The target was a protein from the Terrabacteria group containing an ArsR-type helix-turn-helix domain. Its binding site was a mostly helical surface where a nonpolar patch was flanked by arginines.

Target sequence: MTRPTGDDLVEVLAALANPLRLRIVATLAGGRDYVSHLAREIGISRPLLHMHLQRLEAAGLVVGTLELSADGKAMKYYEVAEFDVRLTASTLAEAAQTLTDPEKGPGRKERS

Starting design, an 83-residue minibinder: MSFFKRFLFLGEDDYEEAAAYFLEEVKYYTPEEVEEAADYAIADGELASLKYMLAFAYAYPPSMFPEYRRRVRARIRELERQQ

Here is the predicted structure of the unmutated complex.
């Protein structure tokens, strides 16, 4: 990811608007890691880490894969995805041109 | 003992003090994120994780997350009866 749409950029920025998620990405930038070890490295519970990883993966910043170790144990590994996003006034203006307007939800009454 | 495993020993009188650990962090979470993490903790069924998430909830006003608190407590009691 190098030139996200405006909507994608908003999702990326929202995913990084938590200091722990920034630390998780930074830790994984130093090398892929499995969930149990990563939780201990960050100092949080596995359930909280799962929530964070879900937000990062949904934004396209990390990728999770299931692997079998040599002794047959299933391990969920995470690594940073390929992304390089430049934030400048001009790239933000370009991204903004692709923002979608949230339409009013289906709660409007149906009329012919 | 890892910081995370210390939560295993929390009893009901300990959560308000333990919540102080999370006061600087709760402002970075939406309610939906907090409830999702609790759902993962309930499904995982690990006692220390559940107590961690209950202490985390105590950093919020007592009126917030009543269903979350109830479900997490119920799961904790279930696991403690099995030990």

The binder covered target Pro47, Leu48 and Met51 with tyrosines and small side chains, while its acidic residues formed salt bridges with target Arg21, Arg46 and Arg55. All structures and outcomes described here were predicted by computation, and none was checked by experiment.

The first mutant combined Tyr28Phe and Ala41Gly. Binder Tyr28, in helix 2, lay against target Asn18 and Pro19, with a backbone hydrogen bond to the asparagine, and Ala41, in helix 3, touched target Pro47. It ranked far below the starting design and could not be placed reliably on the target. Losing the hydroxyl, or loosening a helix with glycine, may have been responsible.

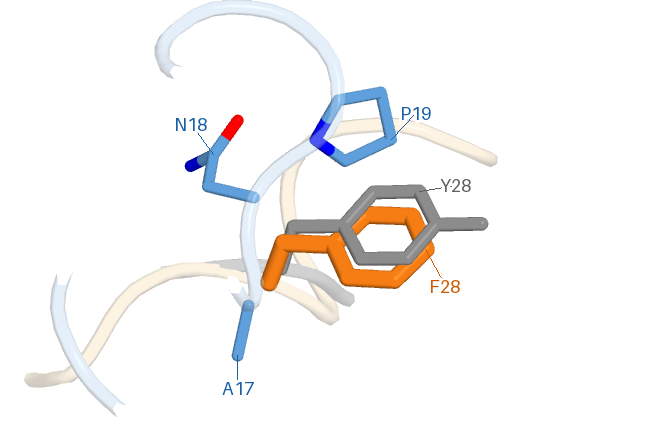
Tyr28Phe is shown beside target Asn18 and Pro19, with the old side chain gray, the new one orange and target residues blue. In every panel, a dashed line is a polar contact in that particular model; the description keeps to bonds found in a majority of the models.

Glu46Gln and Ser49Phe changed a loop glutamate paired with target Arg46 and a helix 4 serine resting on target Pro47. Binding was predicted to weaken greatly, and the new contacts were uncertain. A phenyl ring may have been too large for the serine's space.

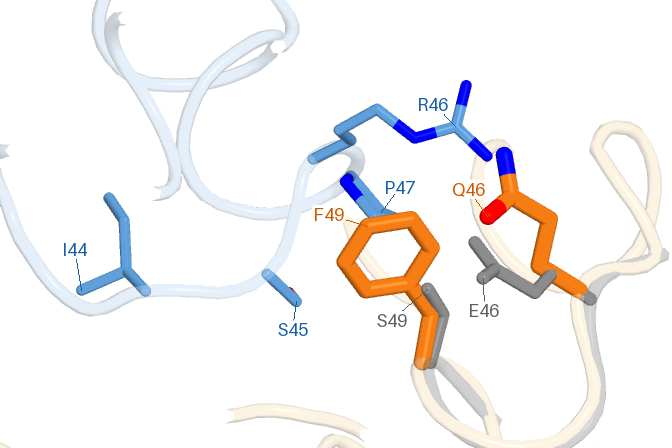
Ser49Phe and Glu46Gln are overlaid on the earlier pose near target Arg46 and Pro47.

Asp44Asn came with Tyr52Met. In helix 3, Asp44 had formed a salt bridge with target Arg46, and in helix 4, Tyr52 had covered target Ser45 and Leu48. The mutant was far inferior by the score, with no dependable bound structure. It gave up both a charge and a broad ring, and either could have mattered.

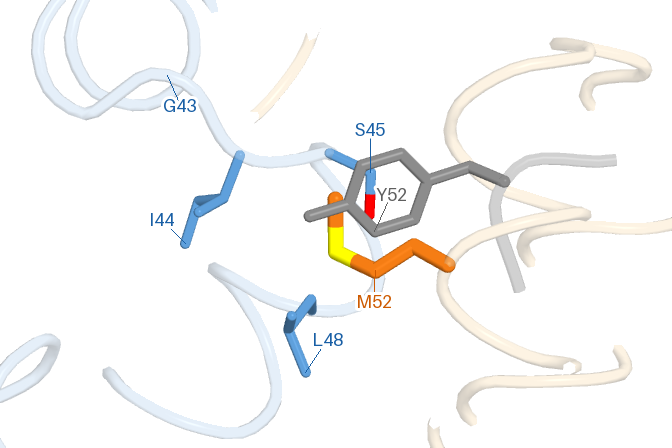
Tyr52Met is shown with target Ser45 and Leu48.

Ala37Gln replaced a helix 3 methyl group nestled against target Leu48 and Met51, while Glu46Lys reversed a charge facing target Arg46. The modelled interaction became much weaker and its geometry unclear. Crowding of the nonpolar patch and repulsion from the arginine were both plausible causes.

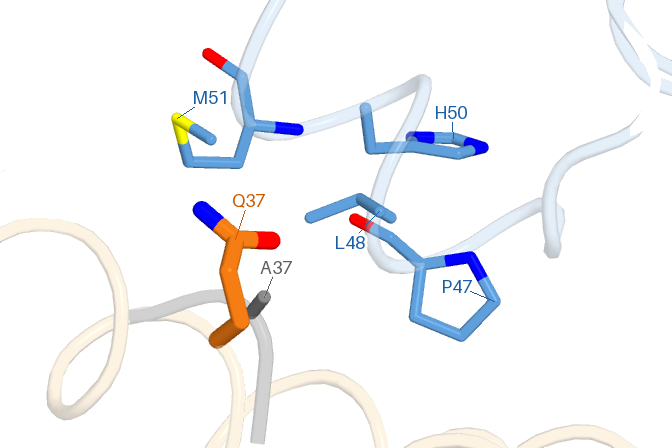
Ala37Gln is superimposed on the earlier pose beside target Leu48 and Met51.

The next mutant carried Phe4Tyr, Glu33Trp and Tyr40Thr. Phe4, in helix 1, had touched target Ser45. In helix 3, Glu33 had bridged target Arg21 and Arg55 and touched Met51, while Tyr40 had spanned target Pro47, His50 and Met51. Affinity was expected to fall sharply, and no trustworthy complex emerged. The loss of an acid and a large ring seemed a likelier cause than the added hydroxyl.

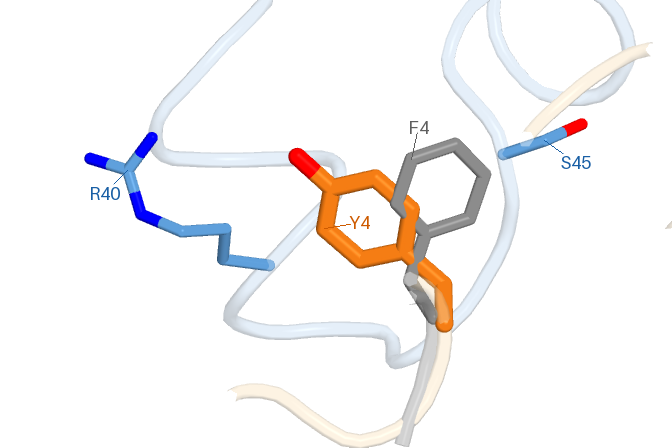
Phe4Tyr is overlaid on the earlier pose near target Arg40 and Ser45.

Glu33Asp shortened the acid between target Arg21 and Arg55, and Met53Phe changed a helix 4 residue that grazed target Ser45. This pair ranked much lower, without a settled binding position. Aspartate may have had the charge but not the reach, although the new ring could also have interfered.

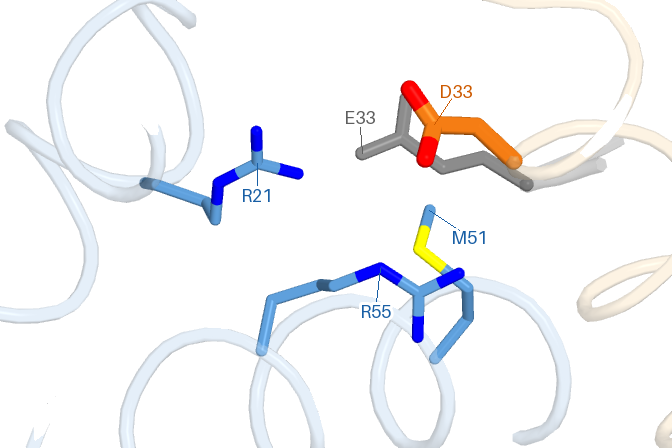
Glu33Asp is set on the earlier pose with target Arg21, Met51 and Arg55.

Glu32Ser, Glu33Leu and Ala37Tyr all lay in helix 3. Binder Glu32 had only brushed target Arg55, whereas Glu33 had held target Arg21 and Arg55, and Ala37 had met target Leu48 and Met51. The substitutions were predicted to weaken binding severely, leaving the interface unresolved. Leucine offered the arginines no charge, and tyrosine probably fitted poorly in an alanine's place.

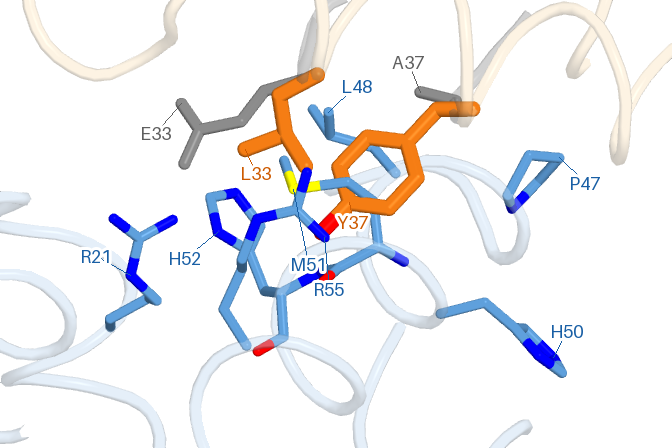
Ala37Tyr and Glu33Leu are overlaid on the earlier pose near target Arg21, Leu48, Met51 and Arg55.

Phe3Tyr, Tyr28Glu and Glu36Arg followed. Binder Phe3 had lightly touched target Gly43, Tyr28 had covered target Asn18 and Pro19, and Glu36, in helix 3, had touched target Met51 and paired with Arg55. By the score this mutant was greatly inferior, and its placement was doubtful. It may have suffered from lost ring packing or from setting one arginine opposite another.

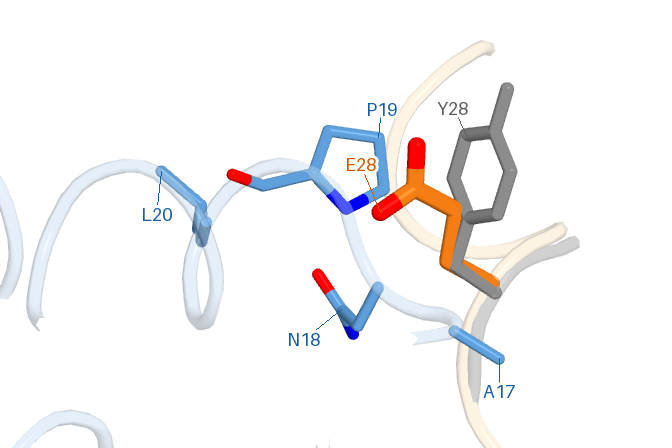
Tyr28Glu is superimposed on the earlier pose by target Asn18 and Pro19.

Glu36Phe, Ala37Lys and Ala41Trp replaced an acid paired with target Arg55 and the alanines facing target Pro47, Leu48 and Met51. Predicted affinity dropped steeply, with no credible arrangement of the two chains. So much bulk could have held helix 3 away from the target.

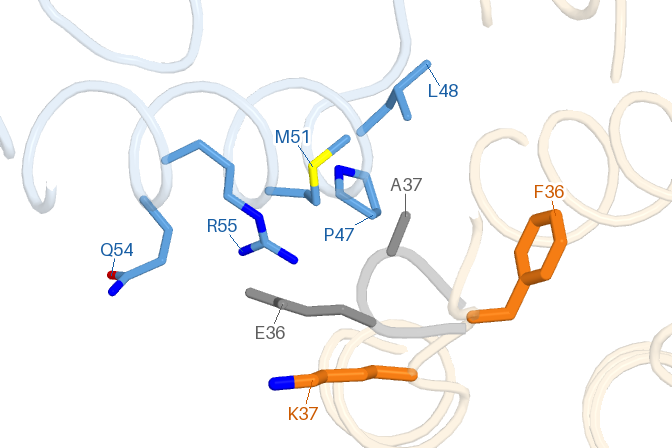
Glu36Phe and Ala37Lys are set on the earlier pose near target Leu48, Met51 and Arg55.

Tyr29Leu was combined with Glu33Lys. The binder's loop residue Tyr29 had contacted target Leu48, Met51 and His52, hydrogen bonding to the histidine, and Glu33 had engaged target Arg21 and Arg55. The mutant ranked far lower, and its contacts could not be assigned. Lysine was probably repelled by the arginines, and leucine had no hydroxyl to offer.

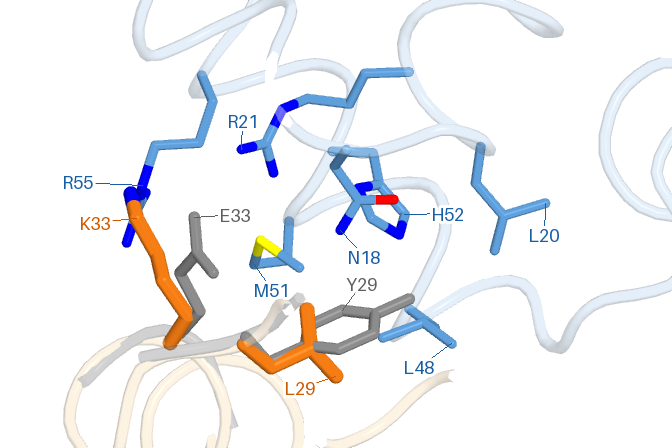
Tyr29Leu and Glu33Lys are overlaid on the earlier pose with target Arg21, His52 and Arg55.

Glu33Arg, Tyr40Leu and Ala41Leu altered the same bridging acid and two binder residues lying over target Pro47. The modelled interaction grew much weaker, with no well-defined complex. Charge repulsion and a poorer fit around the proline were reasonable explanations.

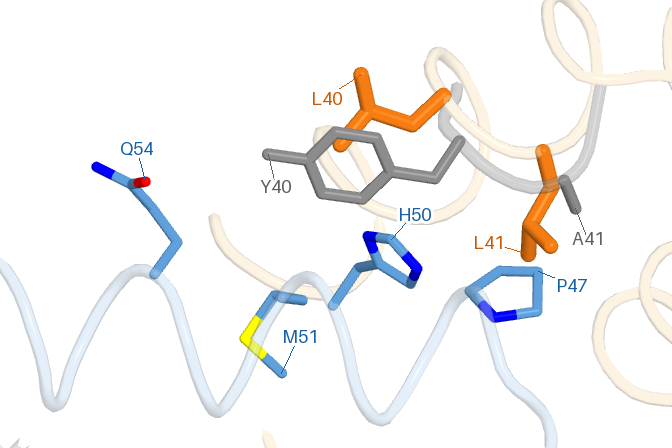
Tyr40Leu and Ala41Leu are set on the earlier pose beside target Pro47, His50 and Met51.

Tyr29Leu returned with Ala37Met and Ser49Glu, changing the hydrogen bond partner of target His52 and two small residues over target Pro47, Leu48 and Met51. The result was far inferior by the score. Binder Leu29 only skimmed target Asn18, Met51 and His52, and binder Tyr52 lost target Leu48. Met37 kept the alanine's partners, while Glu49 lay against target Arg46, forming a salt bridge and a hydrogen bond to its backbone. These gains apparently did not make up for the lost tyrosine contacts.

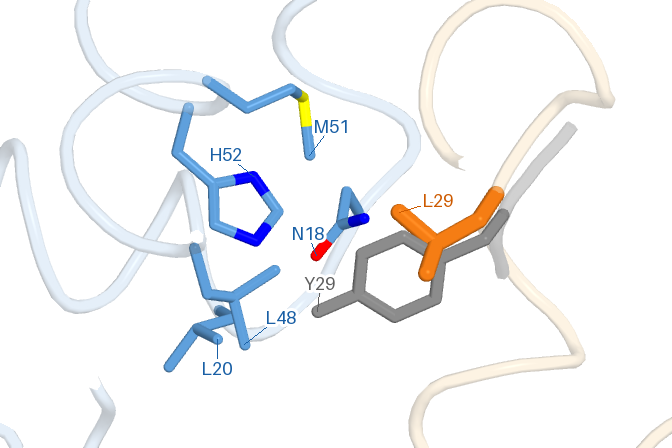
Tyr29Leu is shown with target Asn18, Leu48, Met51 and His52.

Glu12Asp and Ser63Gly, in loops, accompanied Asp14Glu in helix 2. None of the old residues had a persistent contact with the target. The mutant ranked higher than the starting design and became the best design so far, so all three substitutions were carried forward. The new residues also stayed off the target, leaving the gain unexplained by contacts.

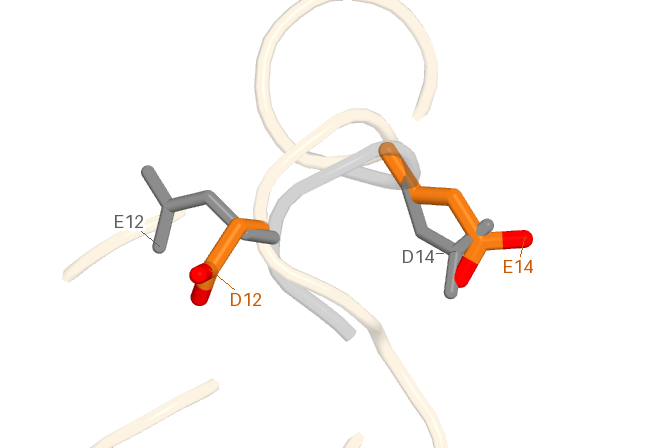
Glu12Asp and Asp14Glu are shown with no target residue close enough to draw.

On this background, Lys5Ser in helix 1 and Met64Arg in a loop changed residues outside the interface, while Glu46Asp shortened a partner of target Arg46. Binding was predicted to be much weaker. The binder shifted, with its Asp46 now paired to target Arg55 and its Ser5 grazing target Glu11. The altered placement presumably suited the site less well.

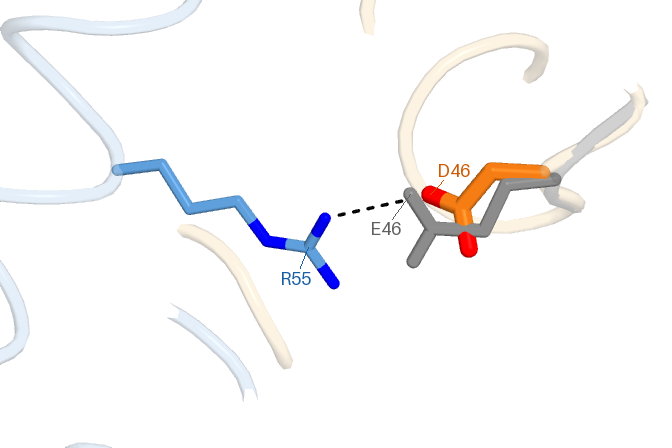
Glu46Asp is shown near target Arg55, with the old binder laid onto the new pose.

Leu8Phe in helix 1, Glu24Pro in helix 2 and the reversion Gly63Ser involved no lasting target contacts. This mutant ranked far below the best design so far and lacked a reliable binding mode. Proline, which has no backbone amide hydrogen, may have disturbed the helix carrying binder Tyr28.

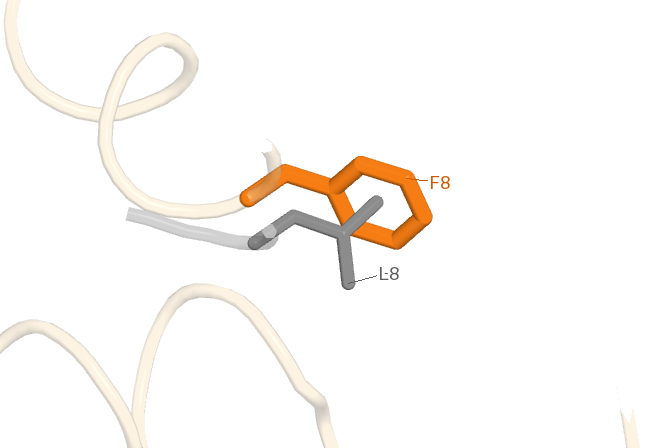
Leu8Phe is shown without any target residue in drawing range.

Glu46Asp was then paired with Ala57Ile, changing the loop partner of target Arg46 and a helix 4 alanine outside the interface. The pair was expected to reduce affinity greatly. Yet binder Asp46 kept the salt bridge and Ile57 made no regular target contact, so the contacts did not explain the loss.

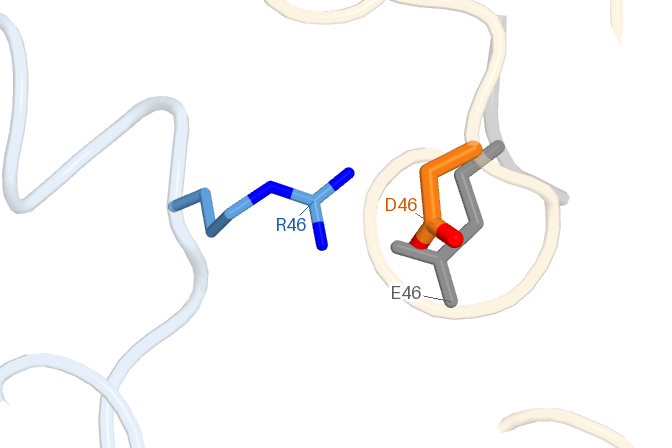
Glu46Asp is shown with target Arg46.

Tyr28Gln, Asp44Asn and Glu46Lys removed the ring over target Asn18 and Pro19 and both acids facing target Arg46. The modelled interaction weakened drastically, and the binder's position was uncertain. Lost packing and a positive charge near the arginine could each have contributed.

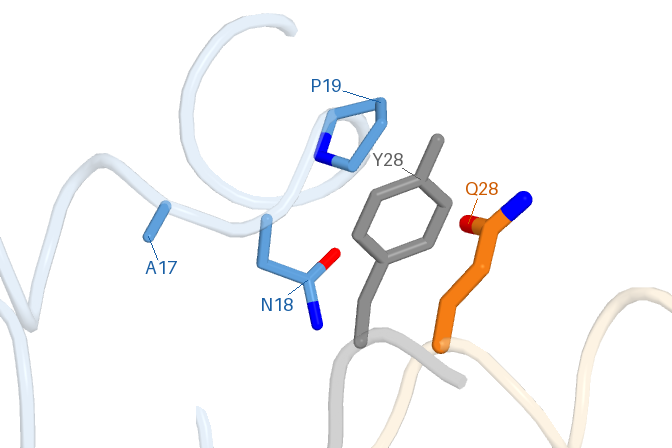
Tyr28Gln is overlaid on the earlier pose beside target Asn18 and Pro19.

Gly11Lys and Met64Arg, in loops, came with Phe56Ile in helix 4. None of the replaced residues had consistently touched the target. This mutant was superior by the score and became the best design so far, with all three substitutions retained. Binder Ile56 lightly touched target Leu48, binder Glu25 gained packing against target Leu20, and binder Tyr29 lost target Leu48. Subtle repacking may have helped, but no single substitution could be credited.

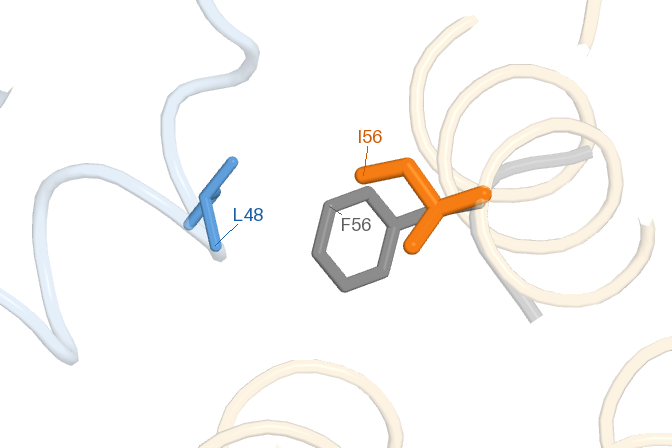
Phe56Ile is shown beside target Leu48.

Glu46Asp and Ala57Ile were applied again, now to this design, in which Glu46 still paired with target Arg46 and Ala57 lay outside the interface. The pair was predicted to strengthen binding and was kept. Neither new residue held a steady target contact, but binder Asp44 retained its bridge to target Arg46 and added packing against target Pro47. Because the same pair had earlier ranked far lower, its effect appeared to depend on the background, perhaps on the neighbouring binder Ile56.

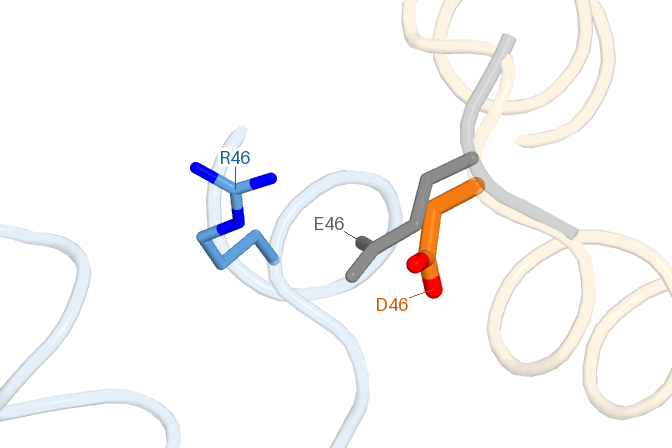
Glu46Asp is drawn together with target Arg46.

That mutant was the best design overall and ranked far above the start. It carried Gly11Lys, Glu12Asp, Asp14Glu, Glu46Asp, Phe56Ile, Ala57Ile, Ser63Gly and Met64Arg.

Final sequence: MSFFKRFLFLKDDEYEEAAAYFLEEVKYYTPEEVEEAADYAIADGDLASLKYMLAIIYAYPPGRFPEYRRRVRARIRELERQQ

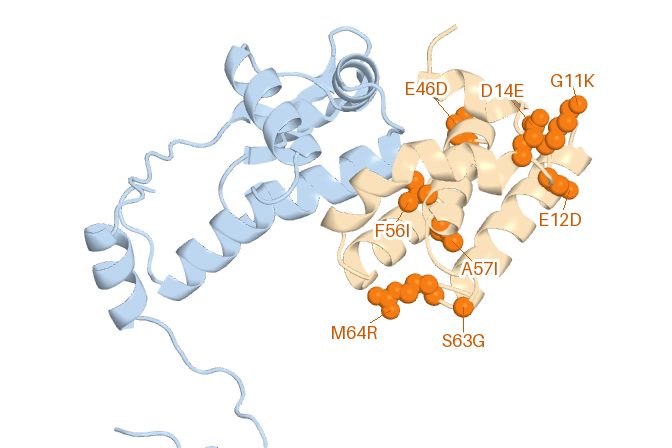
The final complex is shown with the target pale blue, the binder pale orange and the side chains that differ from the start as orange spheres.

For this target, the predictions favored a close-fitting helix 3 with acids placed to meet the flanking arginines. Binder Glu33 bridged target Arg21 and Arg55, Glu36 also engaged target Arg55, and Asp44 held target Arg46, whose second salt bridge, from binder position 46, was dispensable in the final background. Small side chains at binder Ala37, Ala41 and Ser49 suited the patch of target Pro47, Leu48 and Met51. The binder's aromatic rings completed the surface: Tyr28 on target Asn18 and Pro19, Tyr29 on target Met51 and His52, Tyr40 on target Pro47, His50 and Met51, and Phe4 and Tyr52 by target Ser45.

The predictions disfavored mutants that enlarged those small residues, replaced the tyrosines, or changed the acids at binder positions 33, 36 and 44, although these substitutions were always made alongside others. The predicted gains came from preserving that core while varying the loops and helix positions around it, where the value of a substitution could depend on the rest of the sequence.